User: The target is a cytochrome c domain-containing protein from Alphaproteobacteria.

Target sequence: MMDKLRSFVVLAAVALGAGAVEAQEFPEGEKIYQKVCRNCHGPKARGVGSFPKLVGFSAEYLADRLKQYRAGETVGPNSALMKPVSVKLSDEEIQDLAGYVANTFP

Starting minibinder: HLTPDEKEFEKLKEKIKKMSDKEAEKFIDEKLERFKPKMDPEVFKLQSKIEKPYLVKLIKKIWELDKQGFNVAEIYDMLSEQEKNAIFEYLLQ

In silico complex, binder last:
């Protein structure tokens, strides 16, 4: 008859799985954005001055546009500005950059 | 009664209020020059060519609204998100 006096805290290290969700999958894309793209599109990709926002676009859309710019296609008023930035990007860098932007700035 | 962003904008408004057109252009040139070491020379030249007229027009818009008697918060609310971002990324740095 003694018994139930001490329900001690279980420390169960419930790993805080929420904190580990979706670790950065776009490390090269992040580097490229912070070093190159941010200077015109802004730290939150919401656009600055004459340069448009990038929020709200899918990774597929962003990647397709970057490939168009790299190829020298005119797909809008910003095409000439984007070519010198995009011409150095590999397909893998484009995918990682597009994924970074779409995931970080939905 | 002013938000933090409106207080920072007020600093800019007071600073440019006393500028001539030429002083404002020089101020813009100085602010844009901060980007030169951060990018390829070709990209910097294109950025400056596009943004300088935008920033000139933006300063003139702020002067005109101030002359019309709008207060700081009212002027700030009349600016687009792109214009506000240009103030914080270019002119207040």
């Amino acid at each position: 008859m003694m018994d139930k006096l001490r329900s001690f805290v279980v420390l169960a290290a419930v790993a805080l799985g929420a904190g580990a969700v979706e670790a950065q999958e776009f490390p090269e894309g992040e580097k490229i954005y912070q070093k190159v793209c941010r200077n015109c599109h802004g730290p939150k990709a919401r656009g600055v001055g004459s340069f448009p926002k990038l929020v709200g676009f899918s990774a597929e859309y962003l990647a397709d546009r970057l490939k168009q710019y790299r190829a020298g296609e005119t797909v809008g008023p910003n095409s000439a500005l984007m070519k010198p930035v995009s011409v150095k990007l590999s397909d893998e860098e484009i995918q990682d950059l597009a994924g970074y932007v779409a995931n970080t700035f939905p | 009664h002013l938000t933090p962003d409106e207080k920072e904008f007020e600093k800019l408004k007071e600073k440019i209020k006393k500028m001539s057109d030429k002083e404002a252009e020089k101020f813009i040139d100085e602010k844009l020059e901060r980007f030169k070491p951060k990018m390829d020379p070709e990209v910097f030249k294109l950025q400056s060519k596009i943004e300088k007229p935008y920033l000139v027009k933006l300063i003139k818009k702020i002067w005109e609204l101030d002359k019309q008697g709008f207060n700081v918060a009212e002027i700030y609310d009349m600016l687009s998100e792109q214009e506000k971002n240009a103030i914080f990324e270019y002119l207040l740095q």

Model: All structures and outcomes here are computed predictions, not measurements.

User: Tighter or looser binding with asparagine in place of Gln82 and valine in place of Lys84 in the binder?

Model: Tighter, by prediction. Asn82, in helix 5, keeps glutamine's hydrogen bonds to the backbone of target Gly49 and Phe51 and now also rests against Gly49. The shorter amide may suit this glycine-rich loop, though Val84, which makes no steady contact, could contribute. Binder Ile50 also reaches target Asn78. This becomes the parent sequence.

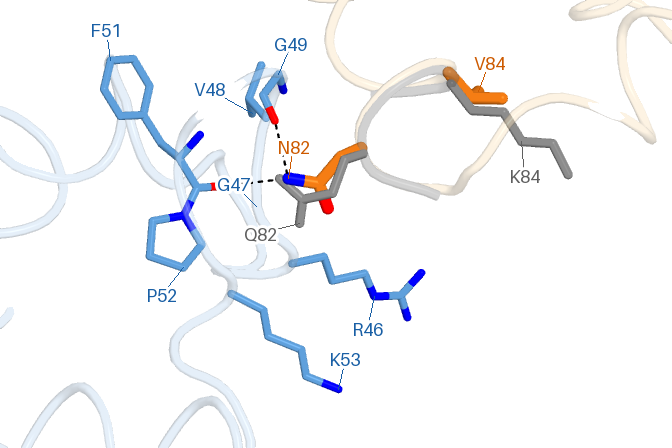
Asparagine in place of Gln82 and valine in place of Lys84 near target Gly47, Gly49 and Phe51, with old side chains gray, new ones orange and target residues blue. The close-ups each come from a single predicted structure, whose polar contacts are dashed; the description keeps to bonds found in a majority of the models.

User: Gain, loss or neutral for methionine in place of Leu46, phenylalanine in place of Gln47, threonine in place of Tyr54 and leucine in place of Asn82?

Model: A large predicted loss, with no reliable binding arrangement. In the parent sequence, these positions meet target Leu81, Cys40 and the loop from Gly47 to Phe51. With so much changed together, no single swap can be blamed.

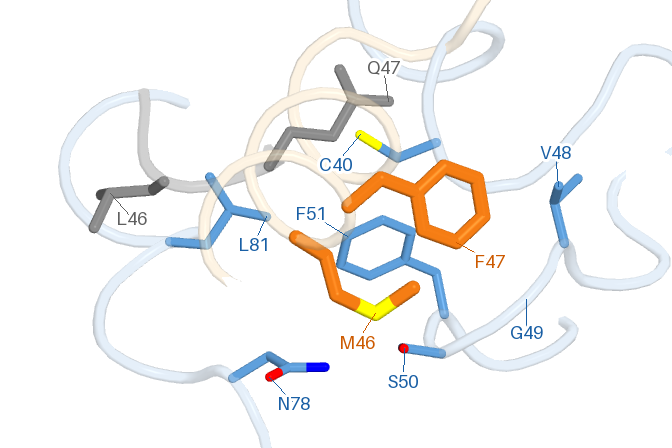
Phenylalanine in place of Gln47 and methionine in place of Leu46, overlaid on the parent's pose near target Cys40, Phe51 and Leu81.

User: Which way does binding move with leucine in place of Arg34 and tyrosine in place of Glu89?

Model: Downward, in the model. Tyr89 keeps glutamate's contacts with target Pro43 and Val48, touches target Asn39 and hydrogen-bonds to the backbone of target Arg38. Position 34 makes no steady contact either way, but neighboring binder Phe35 loses Asn39. The contacts don't clearly explain the drop.

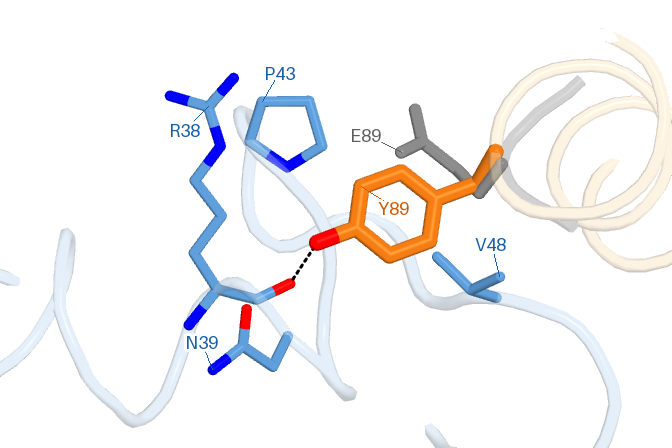
Tyrosine in place of Glu89, near target Arg38, Asn39, Pro43 and Val48.

User: Can I order histidine in place of Tyr54 and glutamine in place of Glu81 without losing binding?

Model: No, binding is expected to drop sharply. Tyr54, in helix 3, lies against target Gly49 and Ser50, whereas the smaller histidine only grazes Ser50. Gln81 gives up both the negative charge and the contact with target Arg46. Either loss could matter.

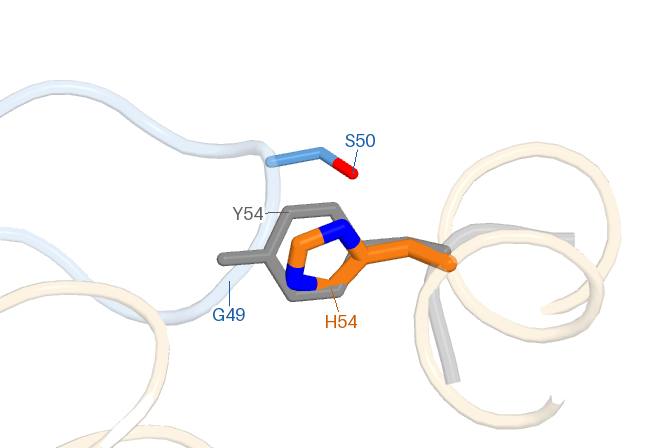
Histidine in place of Tyr54, near target Gly49 and Ser50.

User: Is it true that arginine in place of Lys38 and tyrosine in place of Glu51 leave binding unaffected?

Model: No, predicted binding falls steeply, and the binder can't be placed with confidence. Lys38 has a backbone hydrogen bond to target Asn39. Glu51 hydrogen-bonds to both the side chain and backbone of target Ser50, an arrangement that a bulky ring probably cannot reproduce.

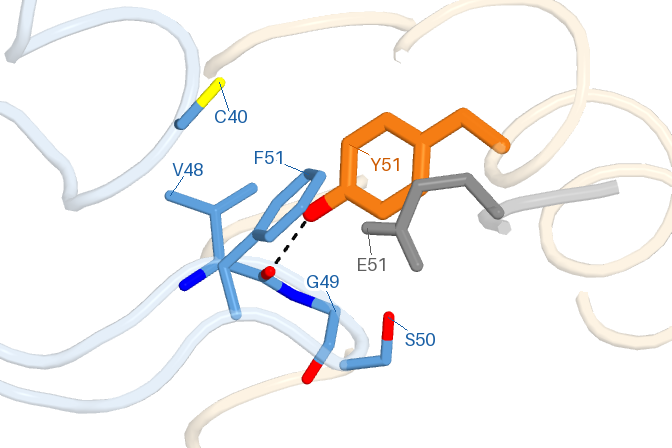
Tyrosine in place of Glu51, with target Gly49, Ser50 and Phe51.

User: Better or worse with tyrosine in place of Lys38, serine in place of Met39, tyrosine in place of Glu51 and aspartate in place of Asn85?

Model: Much worse, as modelled, again without a dependable pose. Tyr51 recurs, which adds to the suspicion. However, the parent's Met39 also touches target Asn39, and its Asn85 hydrogen-bonds to the backbone of target Gly47, where aspartate's side chain could not act as a donor.

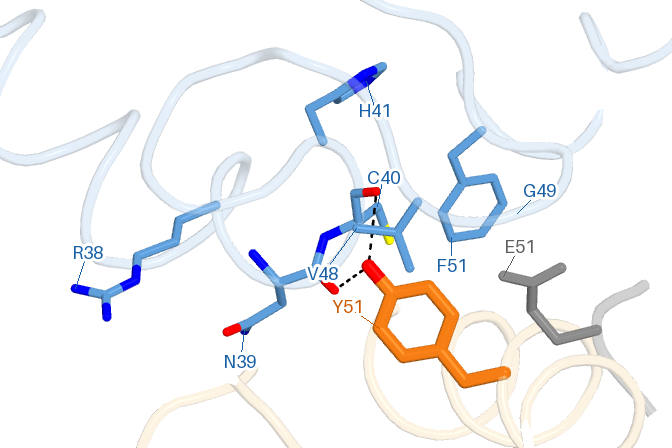
Tyrosine in place of Glu51, with target Cys40, Val48, Gly49 and Phe51.

User: Tighter or looser with histidine in place of Glu81 and serine in place of Asn82?

Model: Far looser, by prediction. His81 loses target Arg46. Ser82 keeps only the backbone-to-backbone bond with target Gly49, and seems too short to make the amide's other bonds. Binder Lys38 also lets go of target Asn39, and binder Ile50 of target Asn78 and Leu81.

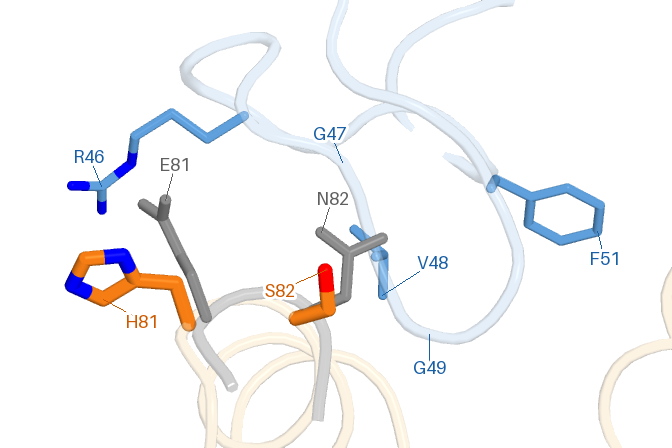
Serine in place of Asn82 and histidine in place of Glu81, near target Arg46, Gly49 and Phe51.

User: How would you label phenylalanine in place of Gln47 with tyrosine in place of Glu89?

Model: A predicted gain. Phe47, in helix 3, gives up a hydrogen bond to the backbone of target Asn39 but stays against target Cys40 and Phe51. Tyr89 covers target Pro43 and Val48. Rings plausibly suit these nonpolar patches better than the polar originals. Each swap also appears in an earlier losing combination, so context matters. Both enter the parent sequence.

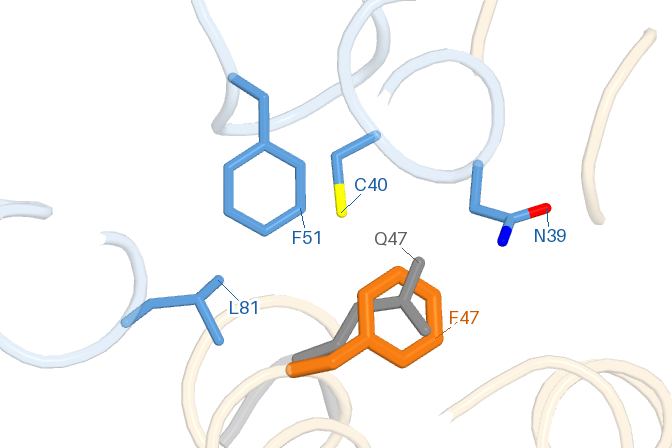
Phenylalanine in place of Gln47, near target Cys40 and Phe51.

User: In which direction do serine in place of Lys38 and tryptophan in place of Ile50 move binding?

Model: Neither, really, in the prediction. Ser38 hydrogen-bonds to target Asn39, which lysine now only brushes. Trp50 keeps target Phe51 and trades target Leu81 for Pro77 and hydrogen bonds with Ser50 and Asn78. These extra contacts bring no clear benefit, so the parent sequence stays.

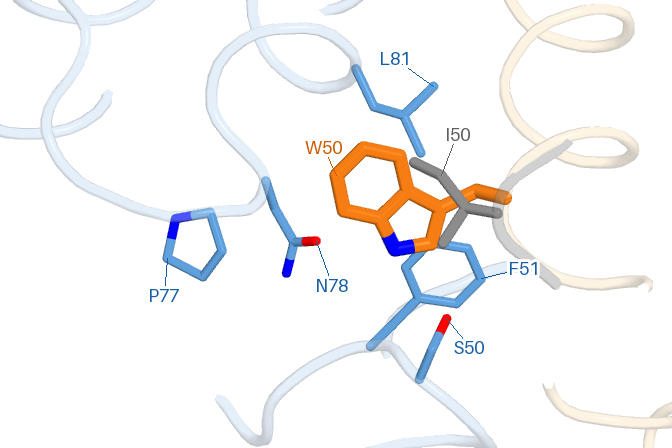
Tryptophan in place of Ile50, among target Ser50, Phe51, Pro77 and Asn78.

User: Can I order methionine in place of Tyr54 and histidine in place of Glu81 without risking binding?

Model: No, modelled binding drops. Met54 touches target Gly49 but not Ser50, suggesting that a flexible chain covers this loop less well than a flat ring. His81 forfeits the salt bridge that Glu81 makes with target Arg46 in the current parent sequence.

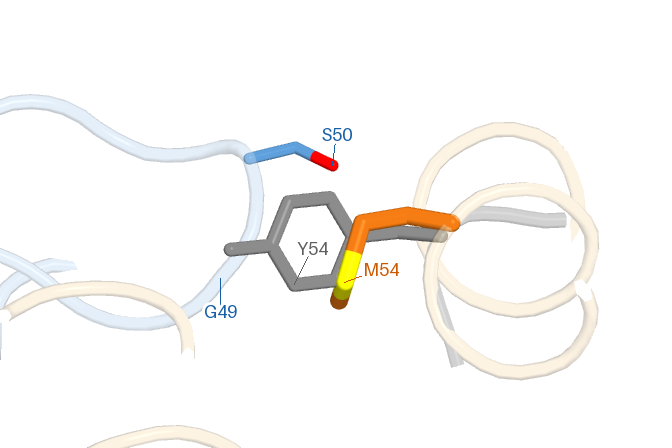
Methionine in place of Tyr54, near target Gly49 and Ser50.

User: Would aspartate in place of Glu51 and lysine in place of Glu81 leave binding unaffected?

Model: No, it is predicted to drop. Asp51 preserves the hydrogen bonds to target Ser50, but the shorter chain loses its snug fit against Gly49 and Ser50. Lys81 reverses the charge near target Arg46, and their contact disappears, possibly through repulsion.

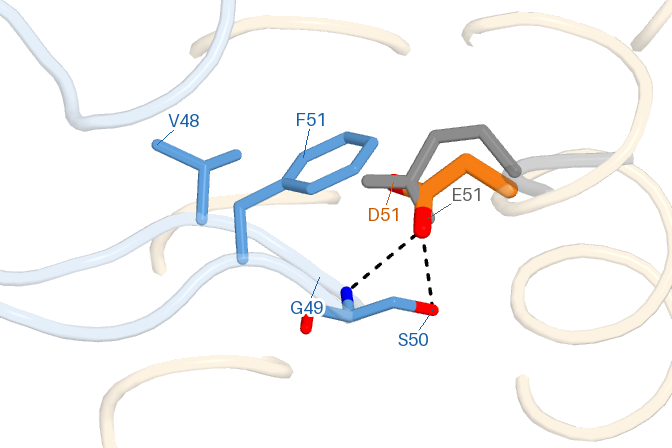
Aspartate in place of Glu51, near target Gly49, Ser50 and Phe51.

User: Do leucine in place of Lys38 and arginine in place of Tyr90 make a better or worse binder?

Model: A far worse one, by prediction, with no trustworthy pose. Lys38 makes only glancing contact, while Tyr90, in helix 5, rests on target Val48. Putting a charge against that nonpolar side chain is the likelier problem, though the swaps aren't separated.

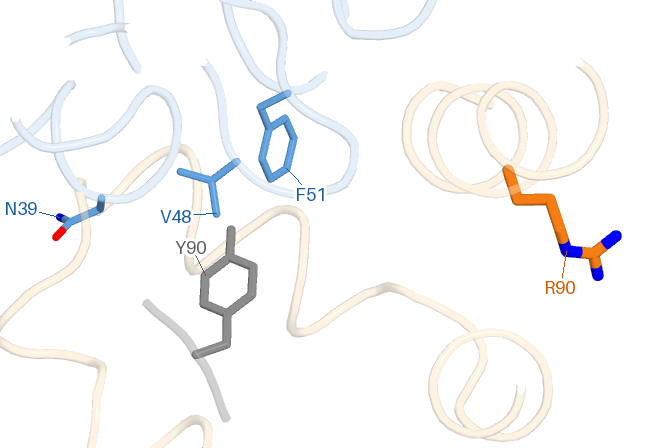
Arginine in place of Tyr90, overlaid on the parent's pose near target Asn39, Val48 and Phe51.

User: Tighter or looser with tyrosine in place of Val43 and tryptophan in place of Tyr90?

Model: Looser, as computed. Tyr43 keeps target Pro84 and Val85 and adds a hydrogen bond to target Leu81's backbone. Trp90 extends from target Val48 to Asn39, Gly49 and Phe51. Yet binder Met39, Ile50 and Glu51 each lose a contact, so the larger rings may be displacing their neighbors.

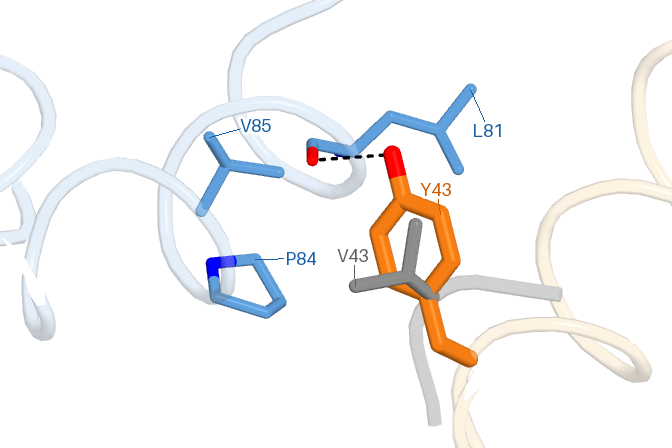
Tyrosine in place of Val43, near target Leu81, Pro84 and Val85.

User: Gain, loss or neutral for asparagine in place of Tyr54 and leucine in place of Tyr89?

Model: A large predicted loss, and the binder's position is uncertain. The swaps remove the ring over target Gly49 and Ser50 and the ring over target Pro43 and Val48. Smaller side chains may cover too little of this loop.

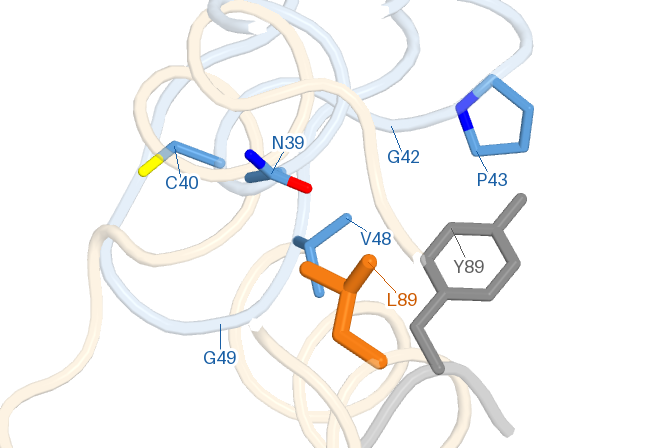
Leucine in place of Tyr89, overlaid on the parent's pose near target Pro43 and Val48.

User: Which way does binding go with leucine in place of Phe47, leucine in place of Ile50, arginine in place of Glu51 and lysine in place of Tyr90?

Model: Steeply downward, in the prediction, with no credible docking arrangement. The parent's Phe47, Ile50 and Glu51 all meet target Phe51. Disturbing that cluster, reversing the charge beside target Ser50 and putting lysine by target Val48 could each contribute.

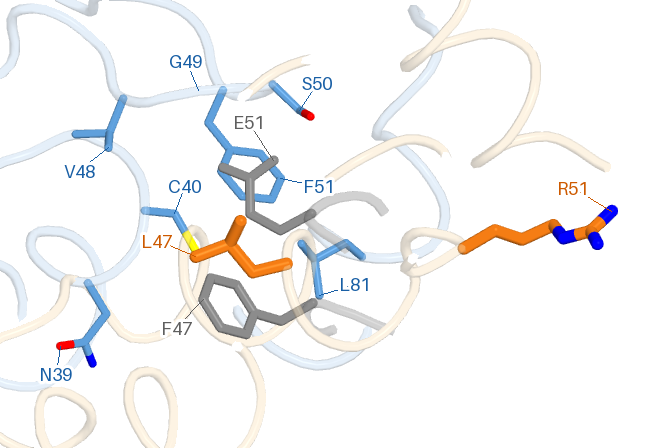
Leucine in place of Phe47 and arginine in place of Glu51, overlaid on the parent's pose near target Cys40, Ser50 and Phe51.

User: Can I order tryptophan in place of Ile50 and phenylalanine in place of Asn82 without losing binding?

Model: No, a large drop is expected. Phe82 lies along target Gly47 to Gly49 but makes none of asparagine's hydrogen bonds. Nearby, binder Glu81 loses its salt bridge and binder Asn85 loses target Gly47 and Val48. Trp50 again reaches target Pro77 and Asn78; since it is tolerated alongside Ser38, Phe82 is the stronger suspect.

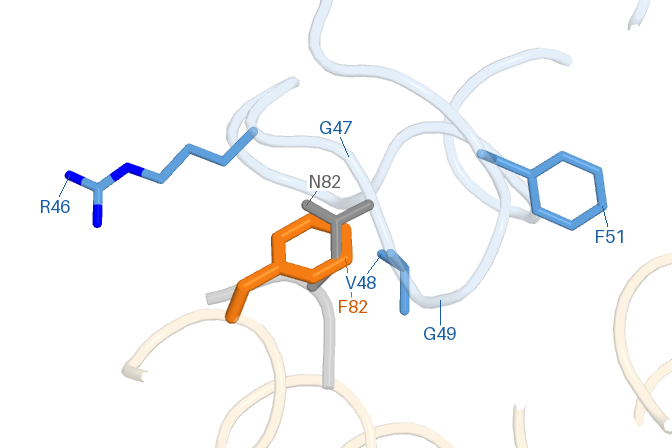
Phenylalanine in place of Asn82, near target Gly47, Val48 and Gly49.

User: Is binding unaffected by glutamine in place of Tyr54 and tryptophan in place of Ala86?

Model: No, predicted binding falls sharply. Gln54 only skims target Ser50. Trp86, in helix 5, presses against target Val48 and Gly49, which alanine hardly reaches. The binder shifts and its Glu51 loses Gly49, suggesting too little room for tryptophan.

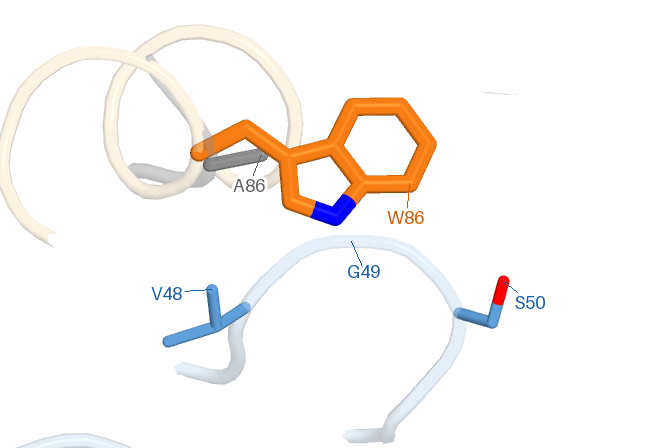
Tryptophan in place of Ala86, near target Val48 and Gly49.

User: Better or worse with tryptophan in place of Phe35 and aspartate in place of Tyr89?

Model: Much worse, as modelled, and the binder adopts a different pose. Trp35 loses target Asn39, and Asp89 loses target Pro43 and Val48. A short, charged side chain probably suits that nonpolar patch poorly, though Trp35 may share responsibility.

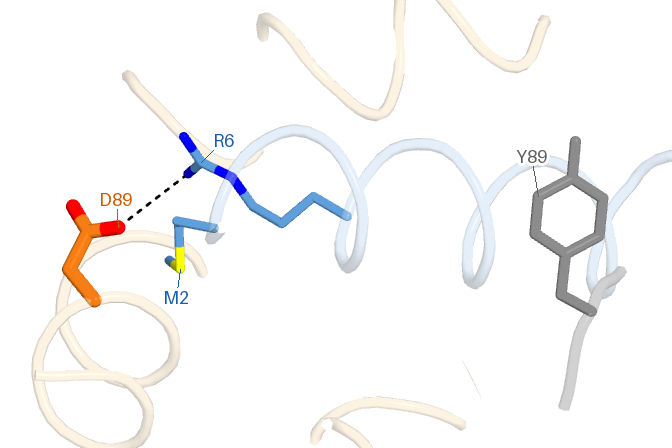
Aspartate in place of Tyr89, with the old binder overlaid on the new pose and target Met2 and Arg6 drawn.

User: Tighter or looser with valine in place of Ile16, tyrosine in place of Phe35, isoleucine in place of Val56 and serine in place of Ile75?

Model: Tighter, by prediction. Tyr35, in helix 2, rests on target Asn39 as phenylalanine does, and the other swapped positions make no steady contact. Binder Tyr90 gains a hydrogen bond to Asn39's backbone, while binder Glu51 fits less closely against target Ser50. The contacts don't identify a responsible swap. All four are carried forward.

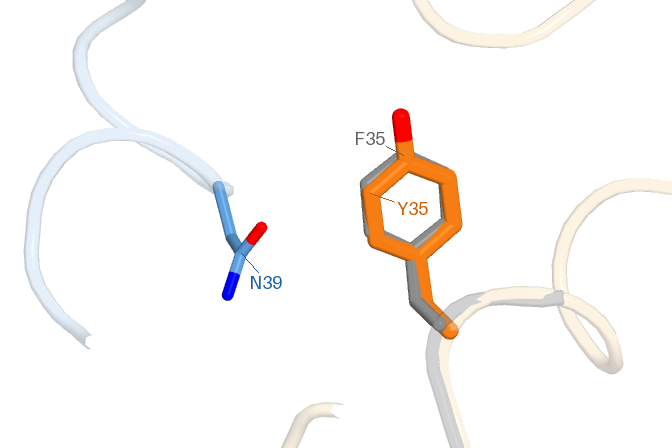
Tyrosine in place of Phe35, beside target Asn39.

User: Which design comes out best, and what does this target want?

Model: That last variant, which has a confidently modelled interface and is predicted to bind far better than the start. It carries Val16, Tyr35, Phe47, Ile56, Ser75, Asn82, Val84 and Tyr89.

Final sequence: HLTPDEKEFEKLKEKVKKMSDKEAEKFIDEKLERYKPKMDPEVFKLFSKIEKPYLIKLIKKIWELDKQGFNVAESYDMLSENEVNAIFYYLLQ

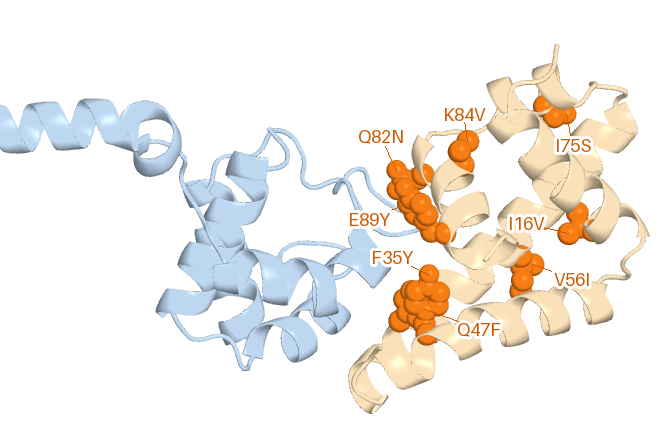
The final complex, with the target pale blue, the binder pale orange and side chains that differ from the start as orange spheres.

Every trial combines swaps, so the preferences at individual positions are inferences. The predictions favor gripping the target's Arg46 to Phe51 loop with binder helices 3 and 5. The polar anchors are a small amide at binder position 82, Asn85 bonding to the loop's backbone, Glu51 at target Ser50 and Glu81 opposite target Arg46.

Around these, the predictions favor aromatic rings: binder Phe47 on target Cys40 and Phe51, Tyr54 over target Gly49 and Ser50, Tyr89 and Tyr90 on target Val48, and Tyr35 by target Asn39. Binder Val43, Leu46 and Ile50 supply nonpolar contact around target Leu81 to Val85, and binder Asp40 pairs with target Lys88.

They argue against losing the amide at binder position 82, the glutamates at 51 and 81 or the ring at 54, against positive charge at 90, and against extra bulk at 43, 86 or 90. Added contacts alone do not ensure better predicted binding, especially when they come at the cost of existing ones.